Editing a minibinder against SsrA-binding protein

The target was SsrA-binding protein from Pseudomonadota: MNITENRKAYHNYFIEDKYEAGISLQGWEVKAIKQNRVQLQESYIIIRNSEIFIVGMHISPLHTASKITDIDPKRNRKMLLKAKEINKLIGKVDQKGYSLVPLNLHFKNNLIKVEFALGKGKKSYDKRESLKNKEWNREKERLFKFSR

The starting minibinder was: EDFESIDDLIEEFELDDDGFLARVFLDAIKQYFEDEDGREEYLKRVLRQIINFAEEDGDEEMAEAVEELLEDLEDGDEDPDEIIRRFLRRRRR

Here is the predicted structure of the unmutated complex.
Amino acid sequence: MNITENRKAYHNYFIEDKYEAGISLQGWEVKAIKQNRVQLQESYIIIRNSEIFIVGMHISPLHTASKITDIDPKRNRKMLLKAKEINKLIGKVDQKGYSLVPLNLHFKNNLIKVEFALGKGKKSYDKRESLKNKEWNREKERLFKFSR
Amino acid sequence: EDFESIDDLIEEFELDDDGFLARVFLDAIKQYFEDEDGREEYLKRVLRQIINFAEEDGDEEMAEAVEELLEDLEDGDEDPDEIIRRFLRRRRR
Repeated sequence: MNITENRKAYHNYFIEDKYEAGISLQGWEVKAIKQNRVQLQESYIIIRNSEIFIVGMHISPLHTASKITDIDPKRNRKMLLKAKEINKLIGKVDQKGYSLVPLNLHFKNNLIKVEFALGKGKKSYDKRESLKNKEWNREKERLFKFSR
Repeated sequence: EDFESIDDLIEEFELDDDGFLARVFLDAIKQYFEDEDGREEYLKRVLRQIINFAEEDGDEEMAEAVEELLEDLEDGDEDPDEIIRRFLRRRRR
């Protein structure tokens, strides 16, 4: 069951492989997410020091959380994925123009999961295609001169 | 009397830019200076990810600045600590 979606991801990226991971959440965060008090659209997925994090995911506290002293709605949240899977993703994020992007949050067996993807940035792709077109046009011009 | 420490440079940068990519950047810098062996490759990996996100967000200034930092680190001609300190000083307002 979907909780929220990141439509910006499909706008900005060609979506390739999809993956699923858990999220290390605090109790107040779980309660808030169950009431849809979460925003995913400004978030990123970052691999750092062989760990994987979702950053920029805003969770707004419920009124009942007013007595909790360590509330940070914007904290970085560690994603739960096996080390072997993280290592495979490291090689993929090292490629220019590729990023890990969150697609949605959903429930699976009463646990909150994030679906995310390897995406190729559309702006980065367009820049490469523009450079290829300029090089091809120069080569066509040279070939026409020599054929005469 | 003390000259600018890396902690001071980080704190000044943090006051000027509290965006999520900036936070990712500063977390990576903090980790680099806290590690005993200064794991440069971990830093470079985070910088590559930041560049990709900044380009797609349309933040050309951040993408260009971080790309220059990454290039300086990849050249290997200068002490990474000095490269990073110079970058933070340039970004300070």

Nothing here was measured in a lab; all structures and binding effects are computational predictions.

The first candidate, R23H/D27Y/E67R, was far inferior to the starting design by the score. Asp27, in the binder's second helix, had formed a salt bridge with target Arg48 and a hydrogen bond with target Asn76, while binder Arg23 and Glu67 contributed little contact. Tyrosine lacks the charge for that bridge, a possible reason the complex could not be modelled reliably.

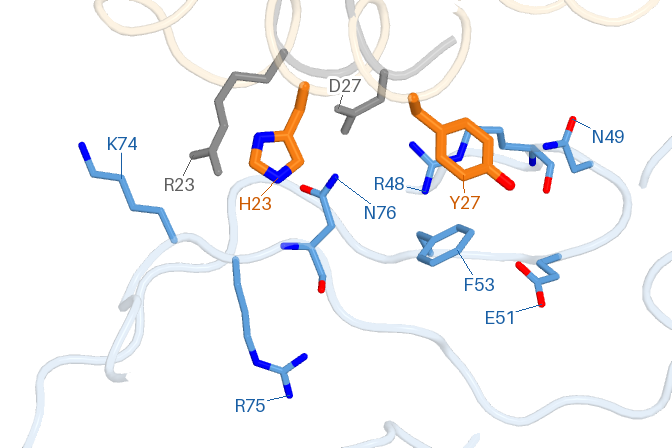
R23H and D27Y overlaid on the earlier pose near target Arg48, Lys74 and Asn76, with old side chains gray, new ones orange and target residues blue. Dashes in these pictures mark polar contacts in a single prediction; the text follows the consensus of the predictions, so the two can differ.

D27E/R45H/R48F also scored far below the start. Arg45, in the binder's third helix, had rested on target Ile90 and paired with Asp94, which the binder's own Arg48 grazed. Removing both arginines probably left that acid without a partner, though position 27 also changed and the predicted placement was uncertain.

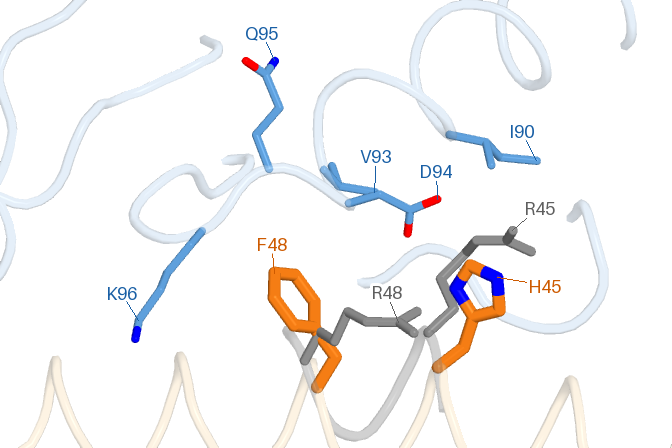
R45H and R48F overlaid on the earlier pose near target Ile90 and Asp94.

L21I/R45L/E55D proved far inferior too. Binder Leu45 still lay against target Ile90 and Asp94 but could form no salt bridge. In the second helix, Ile21 lost leucine's contact with target Tyr44, while binder position 55 remained peripheral. Hydrophobic character alone did not seem sufficient at 21 or 45.

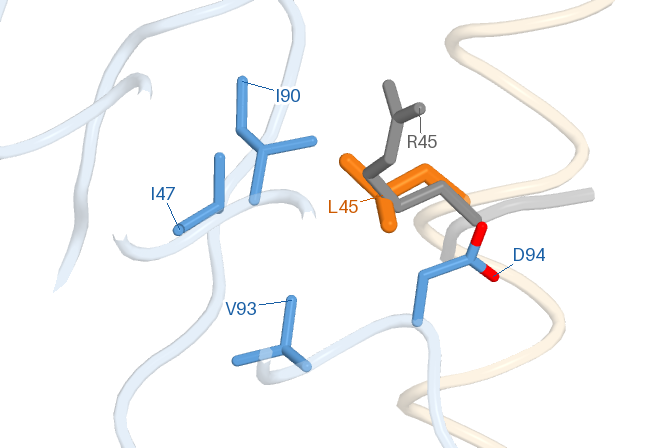
R45L beside target Ile90 and Asp94.

With L21M/F53E/D57E, the score fell far below the lead's. Phe53, in the binder's third helix, had nestled against target Tyr44, Ile46 and Ser99, and nearby Asp57 had engaged target Lys8 and Tyr44. No dependable pose emerged, plausibly because glutamate put a charge on the largely nonpolar patch the ring had covered.

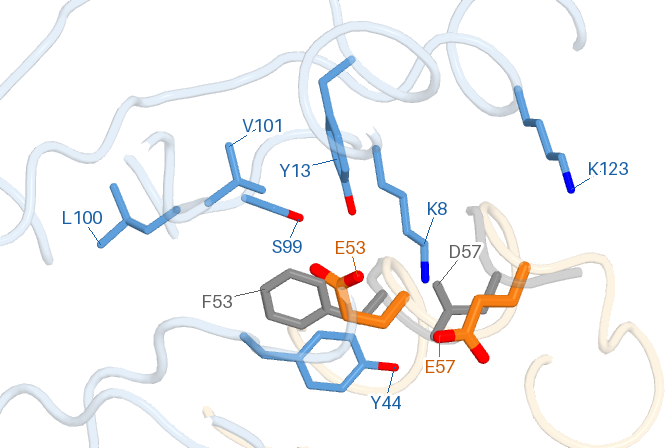
F53E and D57E overlaid on the earlier pose near target Lys8, Tyr44 and Ser99.

Y42D/Q49H/E55N was inferior, by a more moderate margin. Along the binder's third helix, Asp42 still touched target Asn49, His49 kept glutamine's hydrogen bond to the target Ile47 backbone, and Asn55 gained one to target Lys127. However, His49 packed less extensively, and binder Asn52 lost its bond to target Gly97, so the ring may have fitted less well.

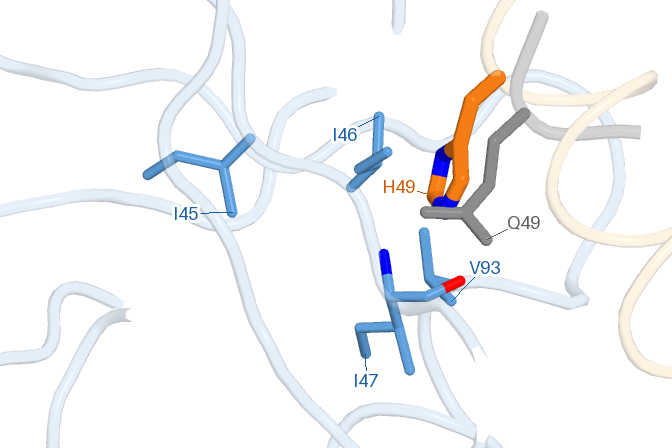
Q49H beside target Ile46, Ile47 and Val93.

The score rated L21Y/N52E/F53E far inferior. Besides again charging position 53, it replaced binder Asn52, whose amide had bonded to the target backbone at Gly97 and Tyr98. Glutamate cannot normally donate such bonds, but without a trustworthy pose the damage could not be traced.

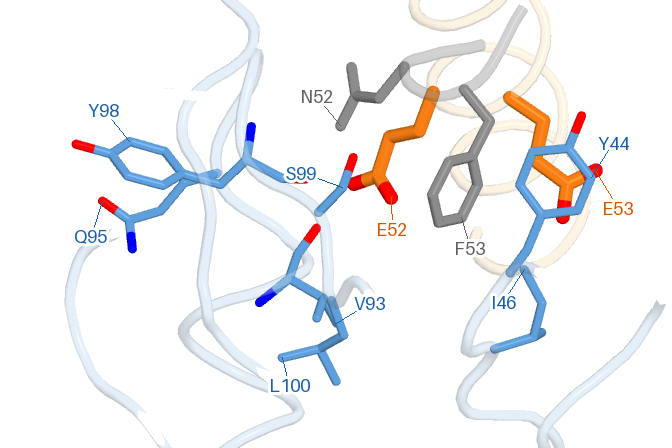
F53E and N52E overlaid on the earlier pose near target Tyr44, Ile46 and Tyr98.

L21I/R23M/E56D likewise came out far behind. Glu56, in the binder's third helix, had lain against target Tyr13 and Gly121 and hydrogen bonded to the backbone from Lys122 to Ser124. Aspartate keeps the charge but may be too short to reach, although L21I could also have contributed. The docking was uncertain.

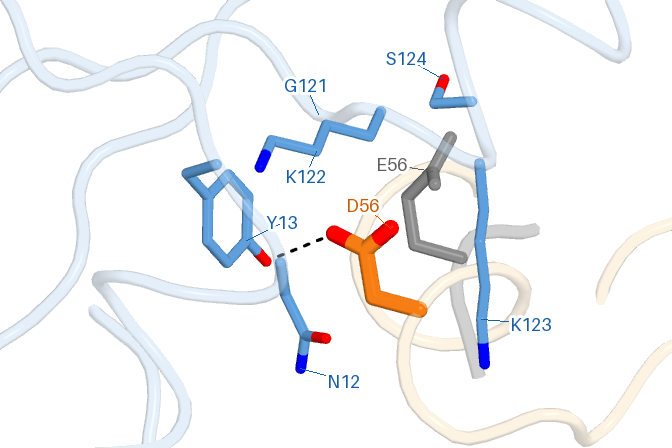
E56D near target Tyr13 and Lys122 to Ser124.

L21I/D27Q/D57L was far inferior by the score. It neutralized the binder aspartates that had paired with target Arg48 and Lys8, and leucine could not offer Asp57's hydrogen bond to target Tyr44. Those losses may explain why no convincing complex was predicted.

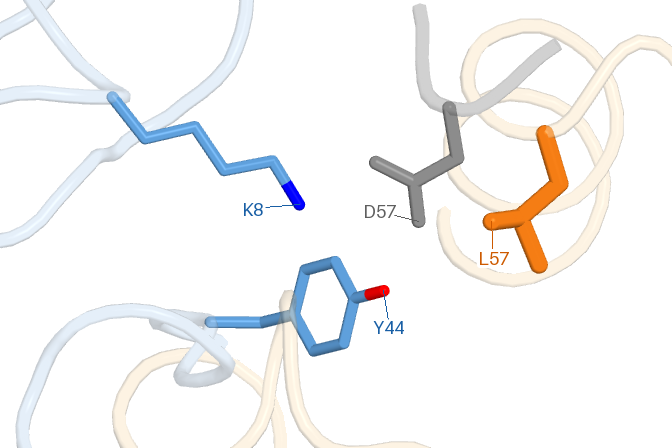
D57L overlaid on the earlier pose near target Lys8 and Tyr44.

Q31L/N52L/E56F also ranked far lower. Binder Gln31 had touched target Asn49, while Asn52 and Glu56 had bonded to target backbone. The hydrophobic replacements cannot make side-chain hydrogen bonds, a likely reason the binder found no settled position.

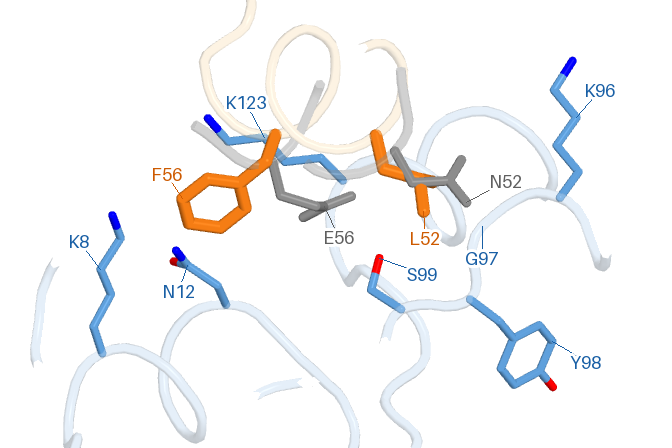
E56F and N52L overlaid on the earlier pose near target Gly97, Tyr98 and Lys123.

A22K/Y42D/I50V was superior by the score and became the current lead. Binder positions 22 and 50 made no consistent target contact before or after, and Asp42 only brushed target Asn49, where tyrosine had packed. Binder Asp27 even lost its bond to target Asn76. These contacts did not explain the gain.

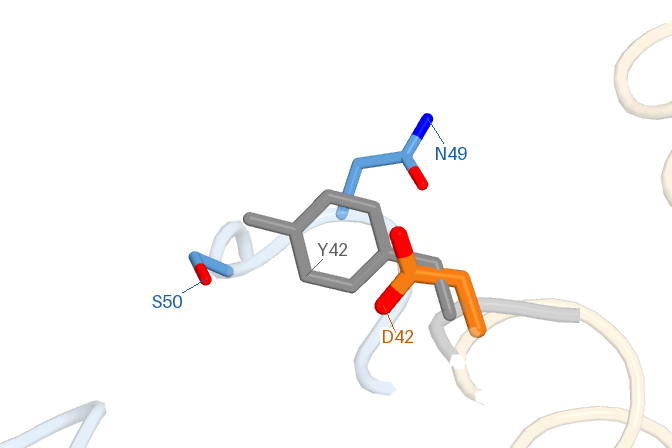
Y42D beside target Asn49 and Ser50.

V24I/Q31H/E56Q scored about level with the current lead and was not kept. In the binder's second helix, Ile24 extended valine's contact with target Ile46 to Tyr44 and Val55, while His31 lost a faint contact. Binder Gln56 kept the bonds to the target backbone at Lys122 and Lys123, though not Ser124, suggesting that length and hydrogen bonding mattered more there than charge.

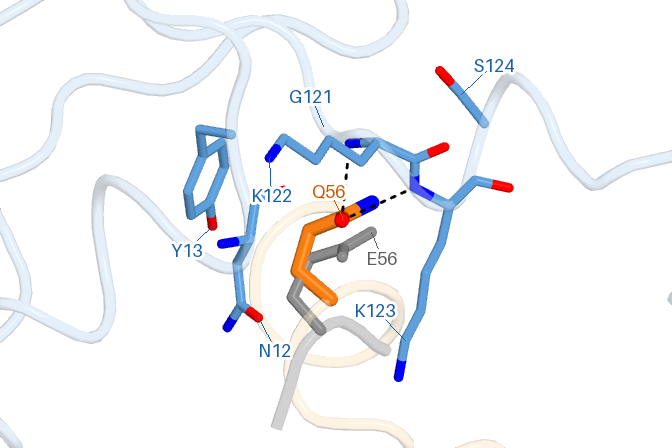
E56Q beside target Tyr13 and Lys122 to Ser124.

L21I/F53L/D57S was far inferior to the current lead. Binder Leu53 held on to target Tyr44 and Ile46 but missed Tyr13 and Ser99, which phenylalanine had reached. Binder Ser57 lost the bonds to target Lys8 and Tyr44, and Ile21 again let go of Tyr44. All three edits weakened contact around that tyrosine, probably at a shared cost.

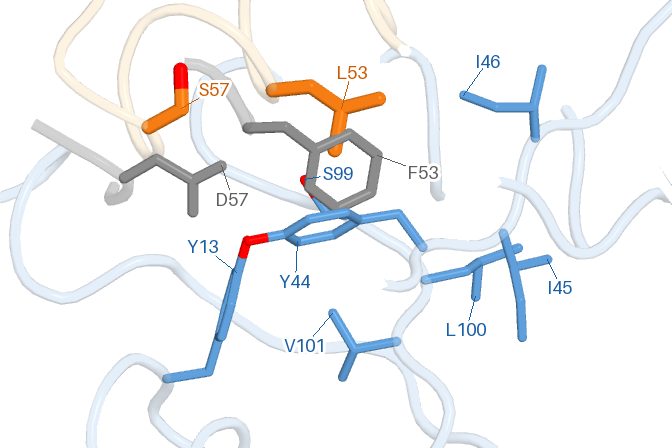
F53L and D57S near target Tyr13, Tyr44, Ile46 and Ser99.

For R23K/R45N/D57Y, the score was again far inferior. Binder Asn45 only skimmed target Ile90 and Asp94, and Tyr57 touched target Tyr44 without aspartate's hydrogen bond or its bridge to Lys8. Binder Lys23 gave up only a marginal contact, so the lost charge pairs were the likelier cause.

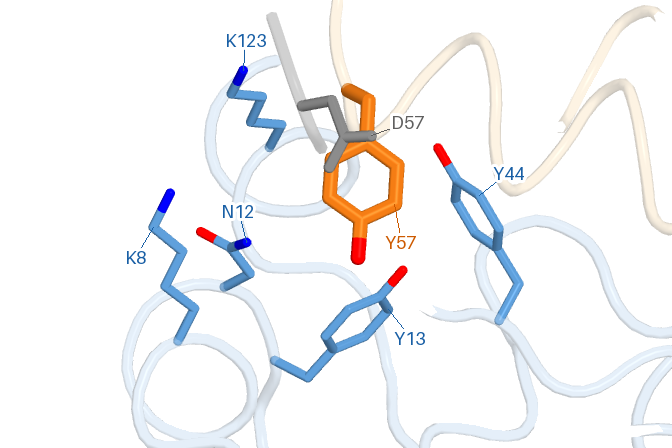
D57Y near target Lys8 and Tyr44.

R45E/Q49E/F53E fell far short of the current lead. The binder's third helix now carried acids where arginine had paired with target Asp94, glutamine had bonded to the Ile47 backbone and phenylalanine had covered Tyr44 and Ile46. Repulsion and buried charge may both lie behind the unreliable pose.

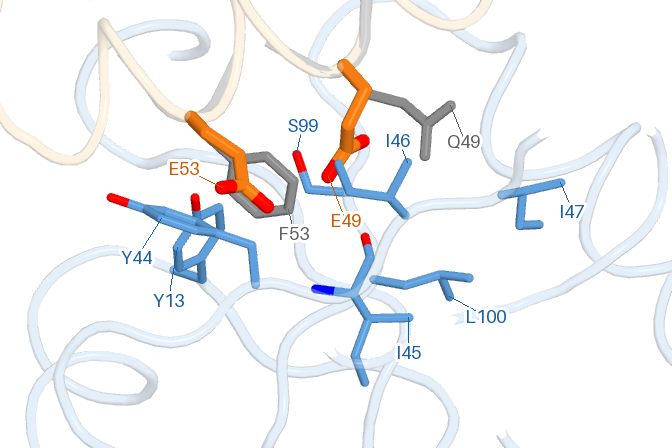
F53E and Q49E overlaid on the earlier pose near target Tyr44, Ile46 and Ile47.

F3D/F20P/V24A earned a superior score and took over as the current lead. In the binder's second helix, Pro20 touched target Tyr44 and Gly56, where phenylalanine had touched Gly56 and Lys74, and Ala24 still met target Ile46. Binder Asp27 regained target Asn76, and binder Val46 reached Ile46. Smaller side chains may have let the helices seat better, though Asp3, in a binder loop without steady target contact, could also have helped.

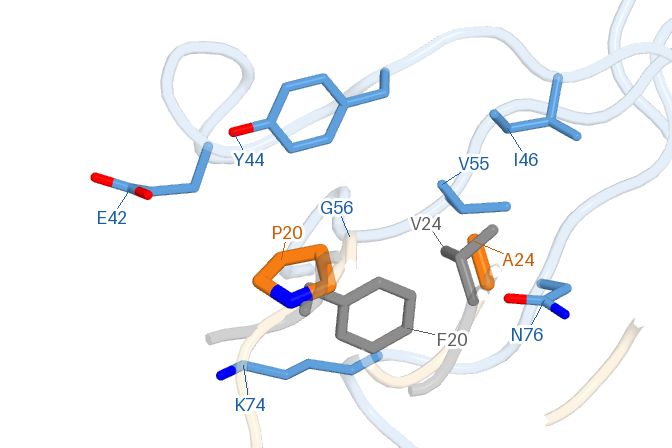
F20P and V24A near target Tyr44, Ile46, Gly56 and Lys74.

K22Y/R45E/N52L was far inferior by the score. Binder position 22 had been off the interface, but Glu45 brought a like charge to the site facing target Asp94, and Leu52 could not repeat asparagine's bond to the target Tyr98 backbone. Either might account for the lack of a credible pose.

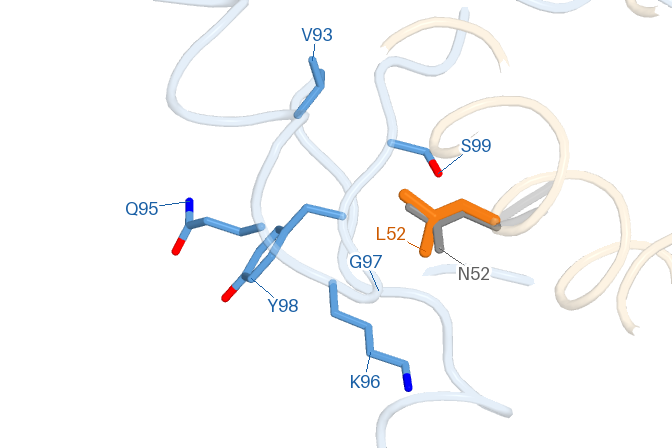
N52L overlaid on the earlier pose near target Gly97 and Tyr98.

A24L/E56K/E67R scored far below the current lead. Binder Leu24 still touched target Ile46, and Arg67 had no steady contact. Binder Lys56 stayed against target Tyr13 and Gly121 but lost the backbone bonds from Lys122 to Ser124. Lysine cannot accept hydrogen bonds and was probably unwelcome beside the target's own lysines.

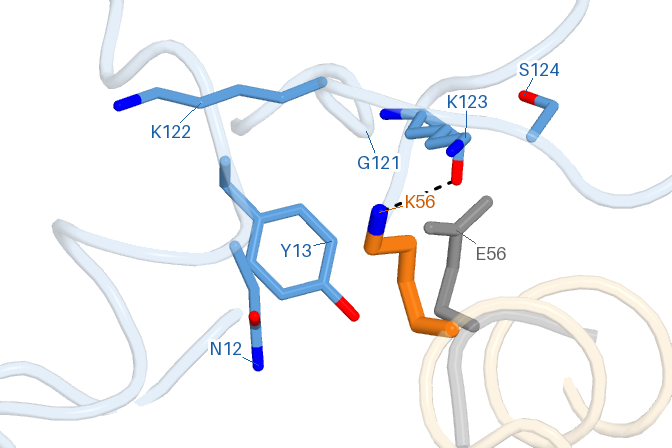
E56K near target Tyr13 and Lys122 to Ser124.

The best design overall combined A22K/Y42D/I50V with F3D/F20P/V24A. It was far superior to the start by the score, with a confidently predicted interface: EDDESIDDLIEEFELDDDGPLKRAFLDAIKQYFEDEDGREEDLKRVLRQVINFAEEDGDEEMAEAVEELLEDLEDGDEDPDEIIRRFLRRRRR

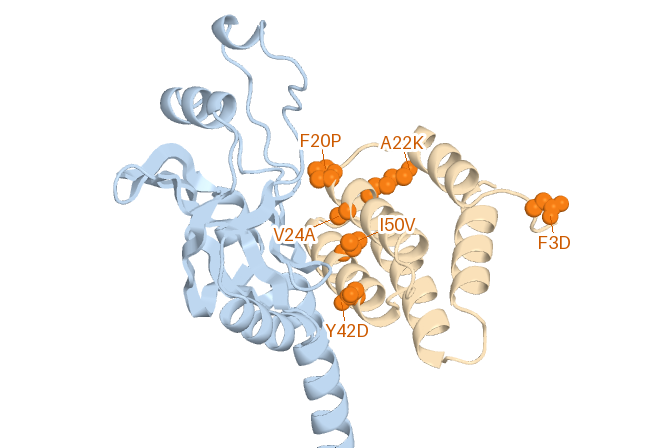
The final complex, with the target pale blue, the binder pale orange and side chains that differ from the start shown as orange spheres.

The predictions favored a binder whose third helix carried most of the interface: aromatic Phe53 over target Tyr13, Tyr44 and Ile46, the amides of Gln49 and Asn52 bonded to target backbone, and a long hydrogen bond acceptor at 56, glutamate or perhaps glutamine, reaching target Lys122 and Lys123. They also favored binder Arg45 opposite target Asp94 and binder Asp57 opposite target Lys8 and Tyr44. On the second helix, Leu21 and Asp27 were retained, and compact residues at 20 and 24 fitted well, although isoleucine at 24 appeared tolerable.

Because edits always came in groups, the individual lessons remain inferences. The predictions argued against acids at binder positions 45 and 53, a shorter, aromatic or positive side chain at 56, hydrophobic replacements at 52 or 57, and isoleucine at 21.